# Fitting a nanobody to the helices of ChaB

The starting design is a nanobody resting against a mostly helical face of ChaB, a cation transport regulator from Alphaproteobacteria. All structures here are computer models, and every effect on binding is predicted from them rather than measured.

Target sequence: MTFRRNTELPESVKRCLPSPAQDIYRSAFNHTWQACRSPEARQALQRERLAHKVAWAAVRRRYEPDDGGWRPKH

Starting nanobody: QVQLVESGGGLVQPGGSLRLSCAASGFTFSHYDMTWVRQAPGKGPEWIATITIYGSLYYADSTKGRFTISRDNAKNTLYLQMTSLKPEDTALYYCARLNTSGLGPLDFDYRGPGTQVTVSS

The two are predicted to dock like this:
């Protein structure tokens, strides 16, 4: 599971992140997902959960929550 | 206070079907990955299925395509549709809310009391 385009990101991510933050999310998610490969369902769940956590952490390094969305940090 | 209350269990014959429901309250349901777990007498908990907040579905091998997990965030309800039931599916089934600090399907912080499923001729 990787996201080739920002349009493929989850709706909850697309609704709250501006396009440059979506790029960050997608890159961090895909990198984390591709670094861990496993055929077993339990490990695939852990892989997805980790990839989303890393993606949000990458976004939070440069963006912060704002009422109704996210904005670049000053 | 977090509450999870399961329903829909019962006695069914082999090959039968059941739909389990899990009513959630006391937390923002849509913000948590949710899991189904079963436990037979004298055995440890067995992971069944997990649904993420992003809609991804994961199933234990023991289901072999017989069970379907789903959620309705508008109703704060988690579901497990079970088909082709076998006697070895006999267990207490409970839903649980996965904690945000763990990654595994049994890393939950709250569970319900469960609903009994008994598959017998």
């Amino acid at each position: 599971m990787t996201f080739r385009r920002n349009t493929e990101l989850p709706e909850s991510v697309k609704r709250c992140l501006p396009s440059p933050a979506q790029d960050i999310y997608r890159s961090a998610f895909n990198h984390t997902w591709q670094a861990c490969r496993s055929p077993e369902a339990r490990q695939a769940l852990q892989r997805e959960r980790l990839a989303h956590k890393v993606a949000w952490a990458a976004v939070r390094r440069r963006y912060e929550p704002d009422d109704g969305g996210w904005r670049p940090k000053h | 206070q977090v509450q999870l209350v399961e329903s829909g269990g019962g006695l069914v014959q082999p090959g039968g079907s059941l739909r389990l429901s899990c009513a959630a309250s006391g937390f923002t349901f849509s913000h948590y990955d949710m899991t189904w777990v079963r436990q037979a007498p004298g055995k440890g908990p067995e992971w069944i299925a997990t649904i993420t907040i992003y809609g991804s579905l994961y199933y234990a091998d023991s289901t072999k395509g017989r069970f379907t997990i789903s959620r309705d965030n508008a109703k704060n309800t988690l579901y497990l549709q079970m088909t082709s039931l076998k006697p070895e599916d006999t267990a207490l089934y409970y839903c649980a809310r996965l904690n945000t600090s763990g990654l595994g399907p049994l890393d939950f912080d709250y569970r319900g009391p469960g609903t009994q499923v008994t598959v017998s001729s």

Numbering runs sequentially along each chain, without an antibody scheme. Of the nanobody's three binding loops, CDR1 pairs Asp33 with target Arg49. CDR2 surrounds target Glu48 with hydrogen bonds from Thr52, Ser56 and Tyr58, while CDR3 follows the target helix from Arg42 to Lys53. Framework residue Trp47 leans on target Ala41 and Arg42.

Each candidate makes replacements in the incumbent, the best nanobody so far, and they carry forward only if the candidate outperforms it.

## Around target Leu45, Glu48 and Arg49

What do p.Thr50Gln and p.Thr52Asp do together? They are predicted to impair binding severely. The original threonines touch target Leu45 and hydrogen-bond to Glu48, respectively. The candidate has no reliable placement, so repulsion between its Asp52 and that glutamate is only a plausible explanation.

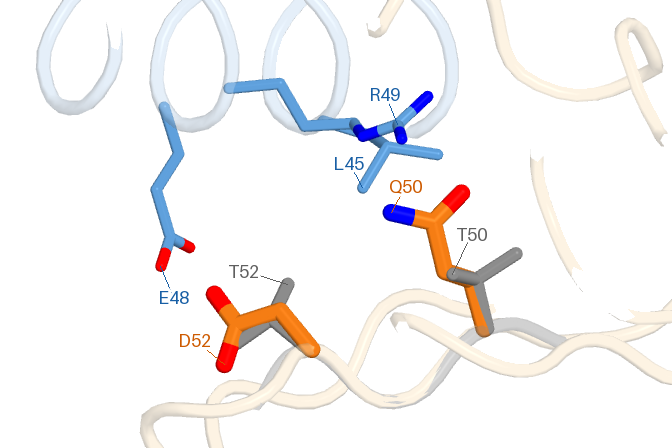
Replacements p.Thr50Gln and p.Thr52Asp overlaid on the incumbent's pose, with old side chains gray, new ones orange, and target Leu45, Glu48 and Arg49 blue. Here and below, any dashes link polar atoms that lie close in one sampled model; only those that persist from model to model count as bonds in the text.

How about p.Tyr58Arg with p.Leu98Asp? This candidate underperforms in silico. Its Arg58 and Asp98 form salt bridges with target Glu48 and Arg49, but position 58 loses contact with target Ala44, and hydrogen bonds from binder Thr52, Asn99 and Thr100 disappear. The new charge pairs may not repay those losses.

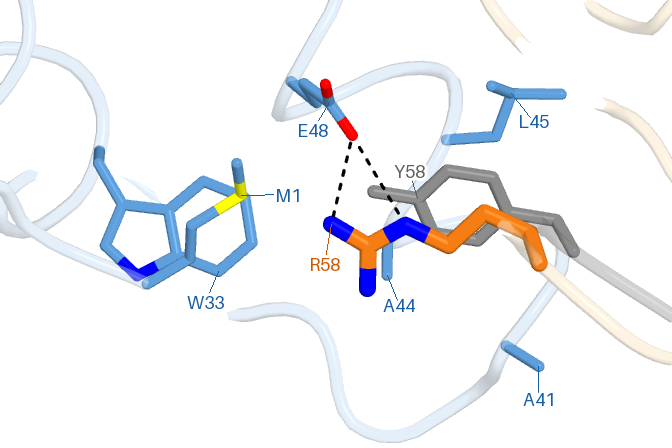
Replacement p.Tyr58Arg beside target Ala44, Leu45 and Glu48.

What follows from p.Tyr58Trp and p.Leu103Ser? Predicted binding hardly changes. The tryptophan keeps the hydrogen bond to target Glu48 and reaches target Trp33, while the small serine gives up leucine's packing against target Gln46, Arg49 and Leu50. Gains and losses may cancel.

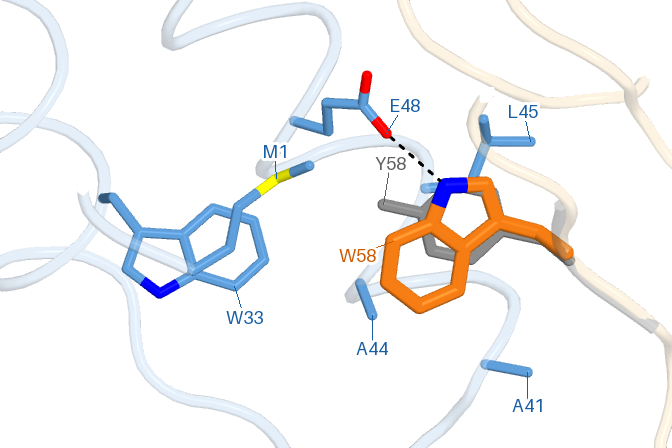
Replacement p.Tyr58Trp among target Trp33, Ala44, Leu45 and Glu48.

Do p.Asp33Gln and p.Ser101His make a difference? They are predicted to be harmless, with no real gain. Glutamine trades the salt bridge to target Arg49 for packing, and binder His101 takes over from Thr100 in bonding to target Lys53 through the backbone. The salt bridge appears dispensable in this setting.

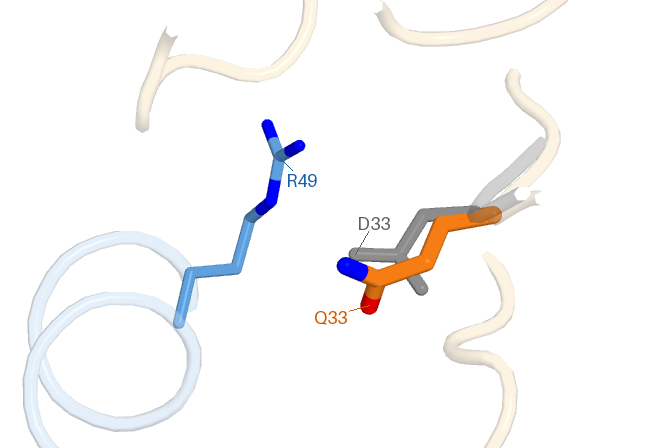
Replacement p.Asp33Gln next to target Arg49.

Where do p.Thr50Met and p.Asn99Asp leave the design? About level in silico. The longer methionine touches target Arg49 as well as Leu45, and aspartate preserves the backbone hydrogen bond to that arginine. The added packing brings no evident benefit.

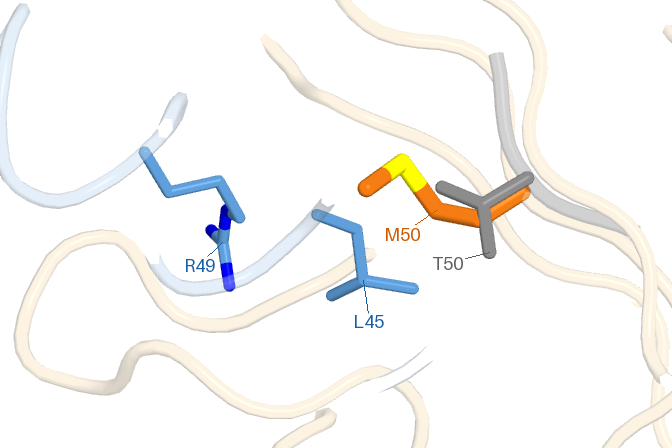
Replacement p.Thr50Met with target Leu45 and Arg49.

What happens with p.Tyr54Thr and p.Tyr59Phe? The predicted effect is neutral. Binder Tyr54 lies against target Pro10 and His52 and hydrogen-bonds to Trp56; threonine instead meets target Met1 and Phe3 and bonds to Glu48, perhaps compensating. Binder position 59 only grazes target Ala41 either way.

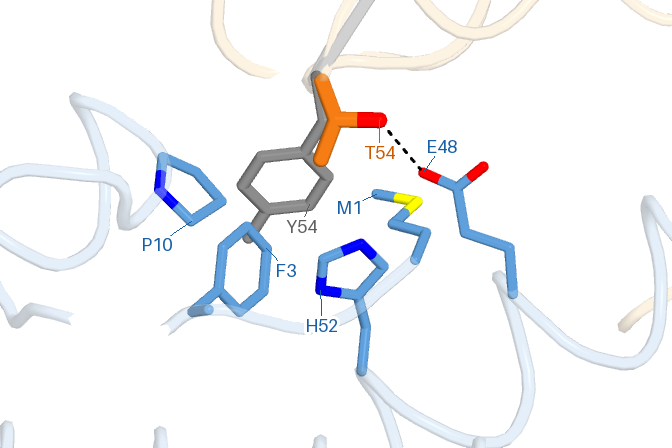
Replacement p.Tyr54Thr near target Met1, Phe3, Pro10, Glu48 and His52, with the incumbent overlaid on the candidate's pose.

How does p.Gly102Ser fare alongside p.Leu103Phe? The pair roughly matches the incumbent in silico. Serine retains the backbone bond to target Arg49, and phenylalanine keeps leucine's partners while adding target Lys53. There seems to be room for a ring, but no clear reward.

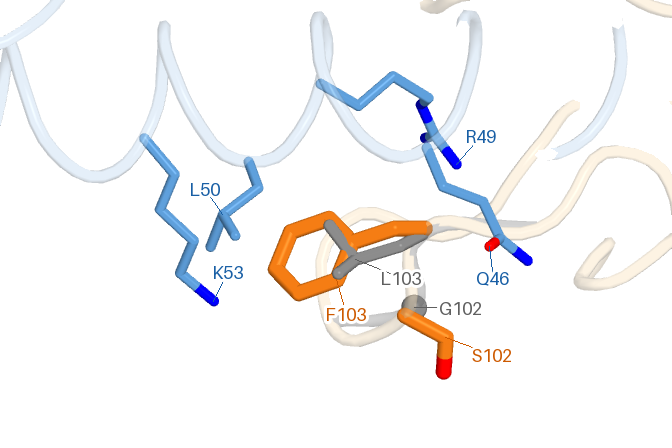
Replacements p.Gly102Ser and p.Leu103Phe along target Gln46, Arg49, Leu50 and Lys53.

And p.Tyr58Met with p.Leu103Asp? These are predicted to be very harmful, and the complex cannot be modelled with confidence. Methionine lacks the hydroxyl that tyrosine offers target Glu48, while aspartate would put a charge beside hydrophobic target Leu50. Either could contribute.

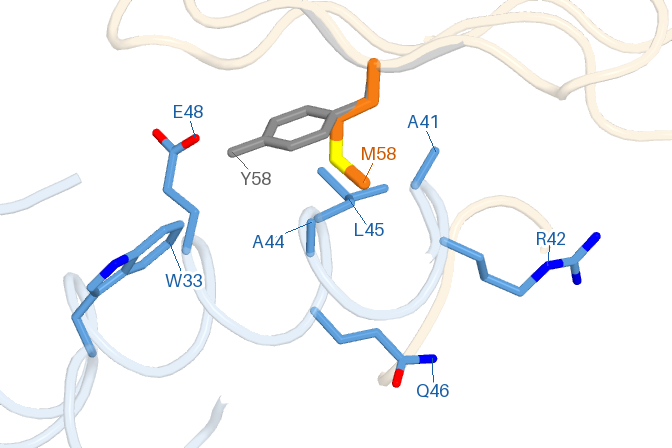
Replacement p.Tyr58Met overlaid on the incumbent's pose near target Ala44, Leu45 and Glu48.

What comes of p.Thr52Tyr and p.Ser56Glu? The candidate underperforms badly in silico, with no dependable binding geometry. Both original residues hydrogen-bond to target Glu48. A bulky ring might crowd that site, and another glutamate could repel the target's own.

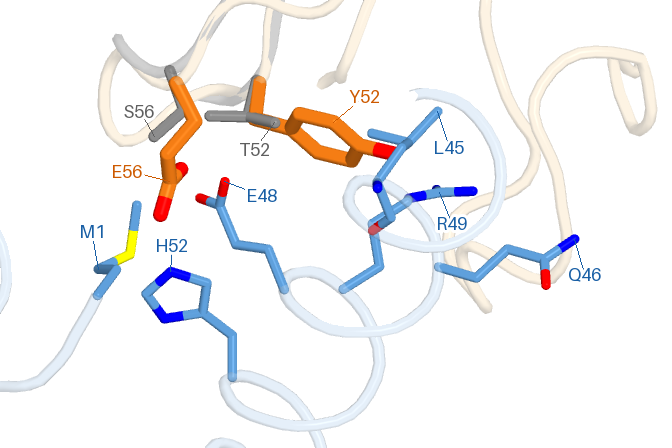
Replacements p.Thr52Tyr and p.Ser56Glu overlaid on the incumbent's pose around target Glu48, Arg49 and His52.

Does p.Ser56Thr with p.Thr100Pro shift anything? Predicted binding stays about the same. Threonine keeps a hydroxyl for target Glu48 and adds packing against it. The bond from binder position 100 to target Lys53 uses the backbone, which probably explains why proline can preserve it.

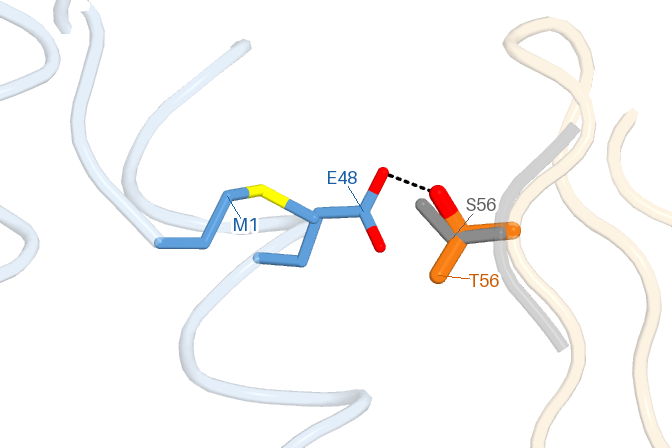
Replacement p.Ser56Thr beside target Met1 and Glu48.

What is the effect of p.Asp33Tyr and p.Pro105Trp? Together they are predicted to impair binding. Tyrosine exchanges the salt bridge to target Arg49 for packing, and tryptophan touches target Gln46 in place of Leu45. Binder Thr52 loses its hydrogen bond and Leu103 some of its original packing, suggesting that the large rings disturb the surrounding fit.

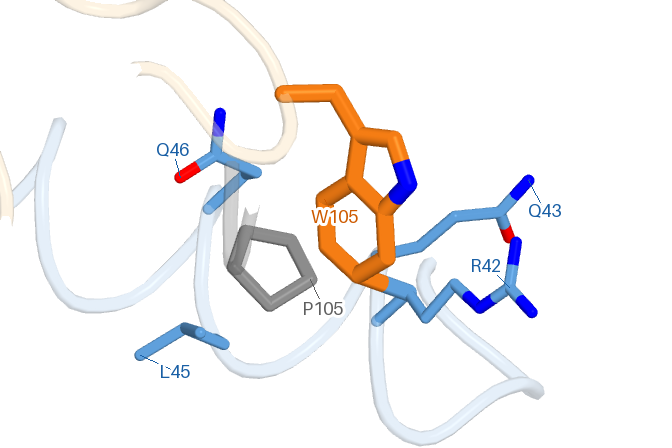
Replacement p.Pro105Trp near target Arg42, Leu45 and Gln46, with the incumbent overlaid on the candidate's pose.

What if p.Ser56Thr comes with p.Tyr58Asp? Predicted binding falls sharply, and no trustworthy arrangement emerges. Since binder Thr56 is tolerated in an earlier pairing, suspicion falls on the aspartate, which removes a ring from target Ala44 and Leu45 and brings negative charge toward Glu48.

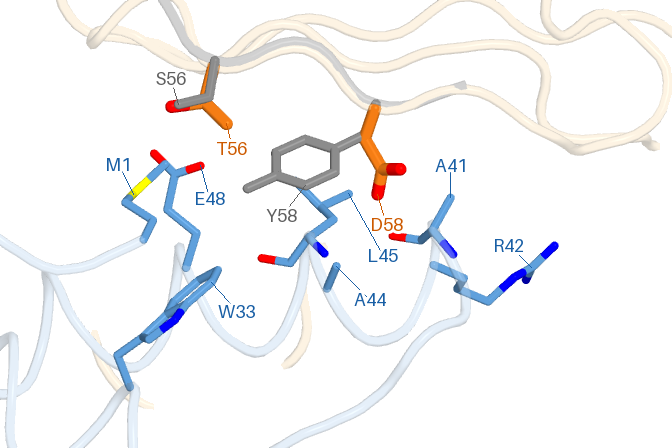
Replacements p.Ser56Thr and p.Tyr58Asp overlaid on the incumbent's pose by target Ala44, Leu45 and Glu48.

## CDR3 beside target Lys53

How do p.Thr100Tyr and p.Gly102Lys fare? They are predicted to improve binding, and this candidate becomes the incumbent. The contacts do not explain why: tyrosine only brushes target Arg49 and Lys53, losing threonine's backbone bond to the latter, while lysine keeps glycine's backbone bond to target Arg49. Both replacements carry forward.

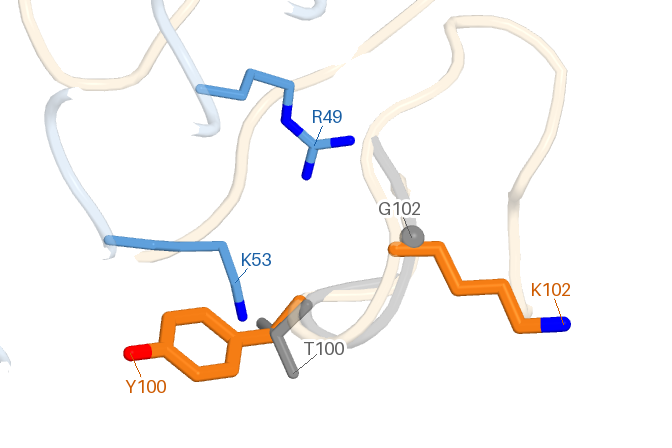
Replacements p.Thr100Tyr and p.Gly102Lys with target Arg49 and Lys53.

## CDR2 near target Pro10 and His52

What do p.Thr52Tyr and p.Tyr54Gln do to this incumbent? They are predicted to be strongly harmful, leaving the nanobody's position uncertain. Tyrosine again displaces a small partner of target Glu48, and glutamine removes the ring lying against target Pro10 and His52. Crowding at binder position 52 would fit both candidates with tyrosine there.

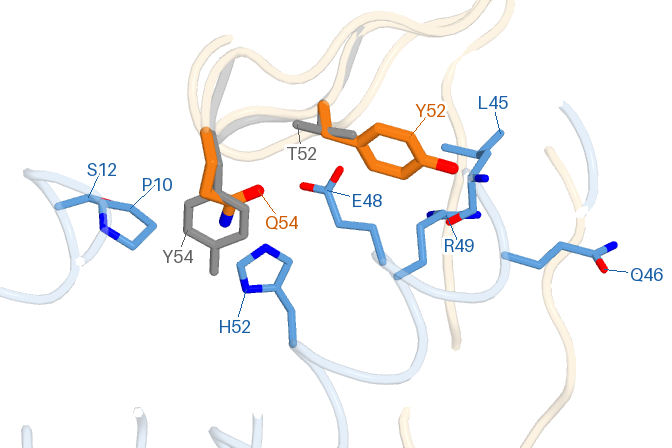
Replacements p.Thr52Tyr and p.Tyr54Gln overlaid on the incumbent's pose near target Pro10, Glu48 and His52.

How does p.Tyr54Leu combine with p.Leu103Phe? The combination underperforms in silico. Binder Leu54 spreads its contacts to target Met1, Phe3 and Glu48 but loses the hydrogen bond to Trp56. Binder Phe103 gains target Lys53 but lacks the backbone bond that the incumbent's leucine now makes to target Arg49. Broader packing may not make up for these bonds.

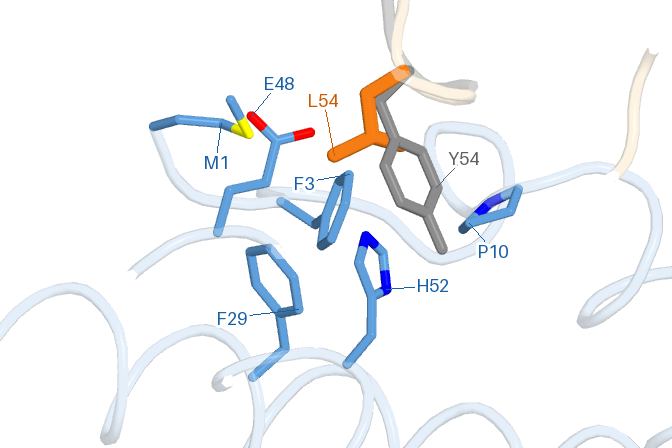
Replacement p.Tyr54Leu among target Met1, Phe3, Pro10 and His52, with the incumbent overlaid on the candidate's pose.

And when p.Tyr54Leu is paired with p.Lys102Ile? A large loss of binding is predicted. Leucine makes the same contacts as before, and isoleucine keeps the backbone bond to target Arg49, but binder Tyr58 and Leu103 lose some packing. The steeper drop hints that the lysine side chain matters, though it is never tested alone.

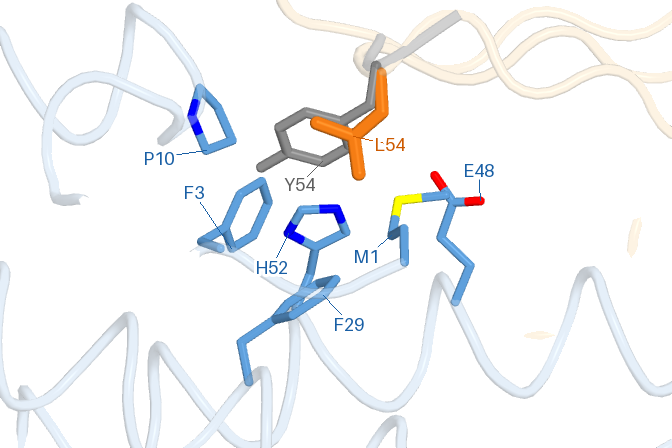
Replacement p.Tyr54Leu near target Pro10, Phe29, Glu48 and His52, with the incumbent overlaid on the candidate's pose.

Where do p.Tyr54Asp and p.Tyr59Leu lead? The candidate falls far behind in silico and finds no convincing placement. Binder Tyr59 has little contact to lose, so the likelier cause is aspartate, a poor match for target Pro10 and the nearby acidic Glu48.

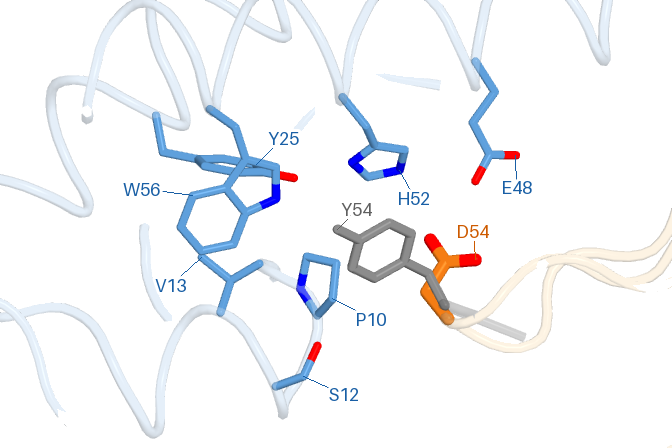
Replacement p.Tyr54Asp overlaid on the incumbent's pose by target Pro10, Glu48, His52 and Trp56.

## The loops around target Arg49

What about p.Asp33Ser with p.Thr50Arg? They are predicted to impair binding greatly, and the modelled complex is too uncertain to read. Serine removes the acidic partner of target Arg49, while arginine puts a long, positive side chain where threonine meets target Leu45. Repulsion from the target's arginine is plausible.

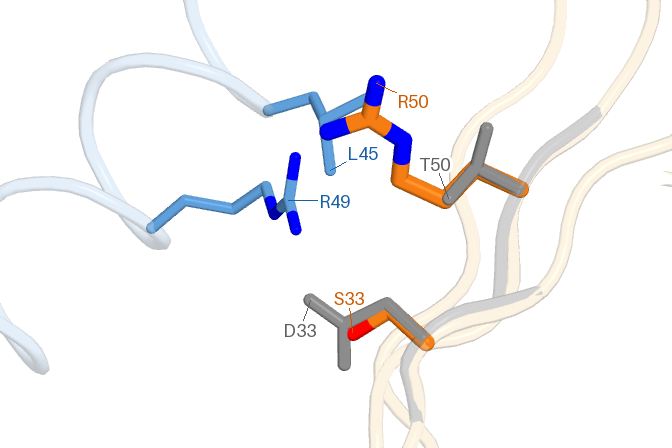
Replacements p.Asp33Ser and p.Thr50Arg overlaid on the incumbent's pose beside target Leu45 and Arg49.

What results from p.Leu98Asp and p.Gly104Ser? This candidate outperforms the incumbent in silico and takes its place. Aspartate turns packing against target Arg49 into a salt bridge, and position 104, previously scarcely in contact, gains a backbone bond to the same arginine. These gains apparently outweigh hydrogen bonds lost from binder Thr52 and Leu103. The same aspartate appears in the underperforming candidate with p.Tyr58Arg, so context seems to matter.

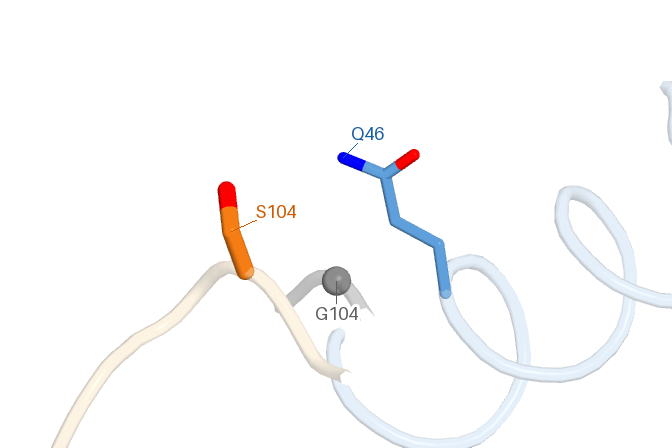
Replacement p.Gly104Ser next to target Gln46.

## The whole interface

The best design overall carries p.Leu98Asp, p.Thr100Tyr, p.Gly102Lys and p.Gly104Ser. It far outperforms the starting nanobody in silico, and its interface is modelled with confidence.

Final nanobody: QVQLVESGGGLVQPGGSLRLSCAASGFTFSHYDMTWVRQAPGKGPEWIATITIYGSLYYADSTKGRFTISRDNAKNTLYLQMTSLKPEDTALYYCARDNYSKLSPLDFDYRGPGTQVTVSS

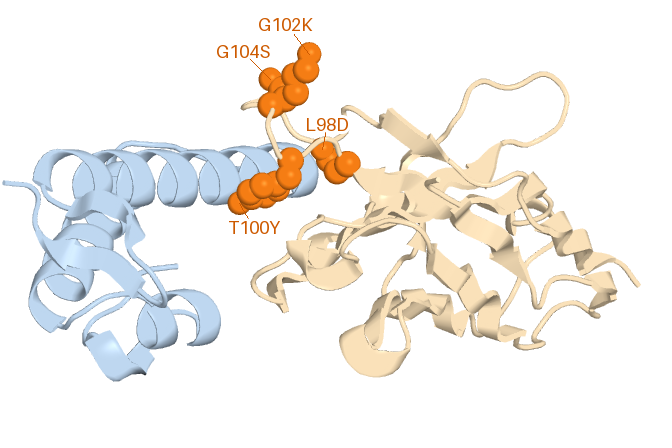
The final complex, with the target pale blue, the binder pale orange and side chains that differ from the start shown as orange spheres.

The predictions favor a binder that surrounds target Arg49 with acidic side chains, Asp33 and Asp98, and with backbone hydrogen bonds from Lys102 and Ser104. In the final model, binder Tyr100 also lies against that arginine and bonds through its backbone to target Lys53. The retained replacements arrive in pairs, so none earns sole credit.

Around target Glu48, the models prefer neutral hydrogen-bonding groups: serine or threonine at binder position 56, and tyrosine or tryptophan at 58, where the ring also covers target Ala44 and Leu45. Binder Tyr54 suits the patch formed by target Pro10, His52 and Trp56, although threonine is tolerated with different contacts. Binder Trp47, Thr50, Leu103, Pro105 and Leu106 supply largely nonpolar packing along the helix.

The predictions disfavor candidates with acids at binder positions 52, 54, 56, 58 or 103, tyrosine at 52, leucine or glutamine at 54, glutamine or arginine at 50, no ring at 58, or large rings at 33 and 105 together. Extra contact alone brings no dependable gain. The favored pattern keeps CDR2's aromatic and small polar side chains around target Glu48 and directs negative charge toward target Arg49.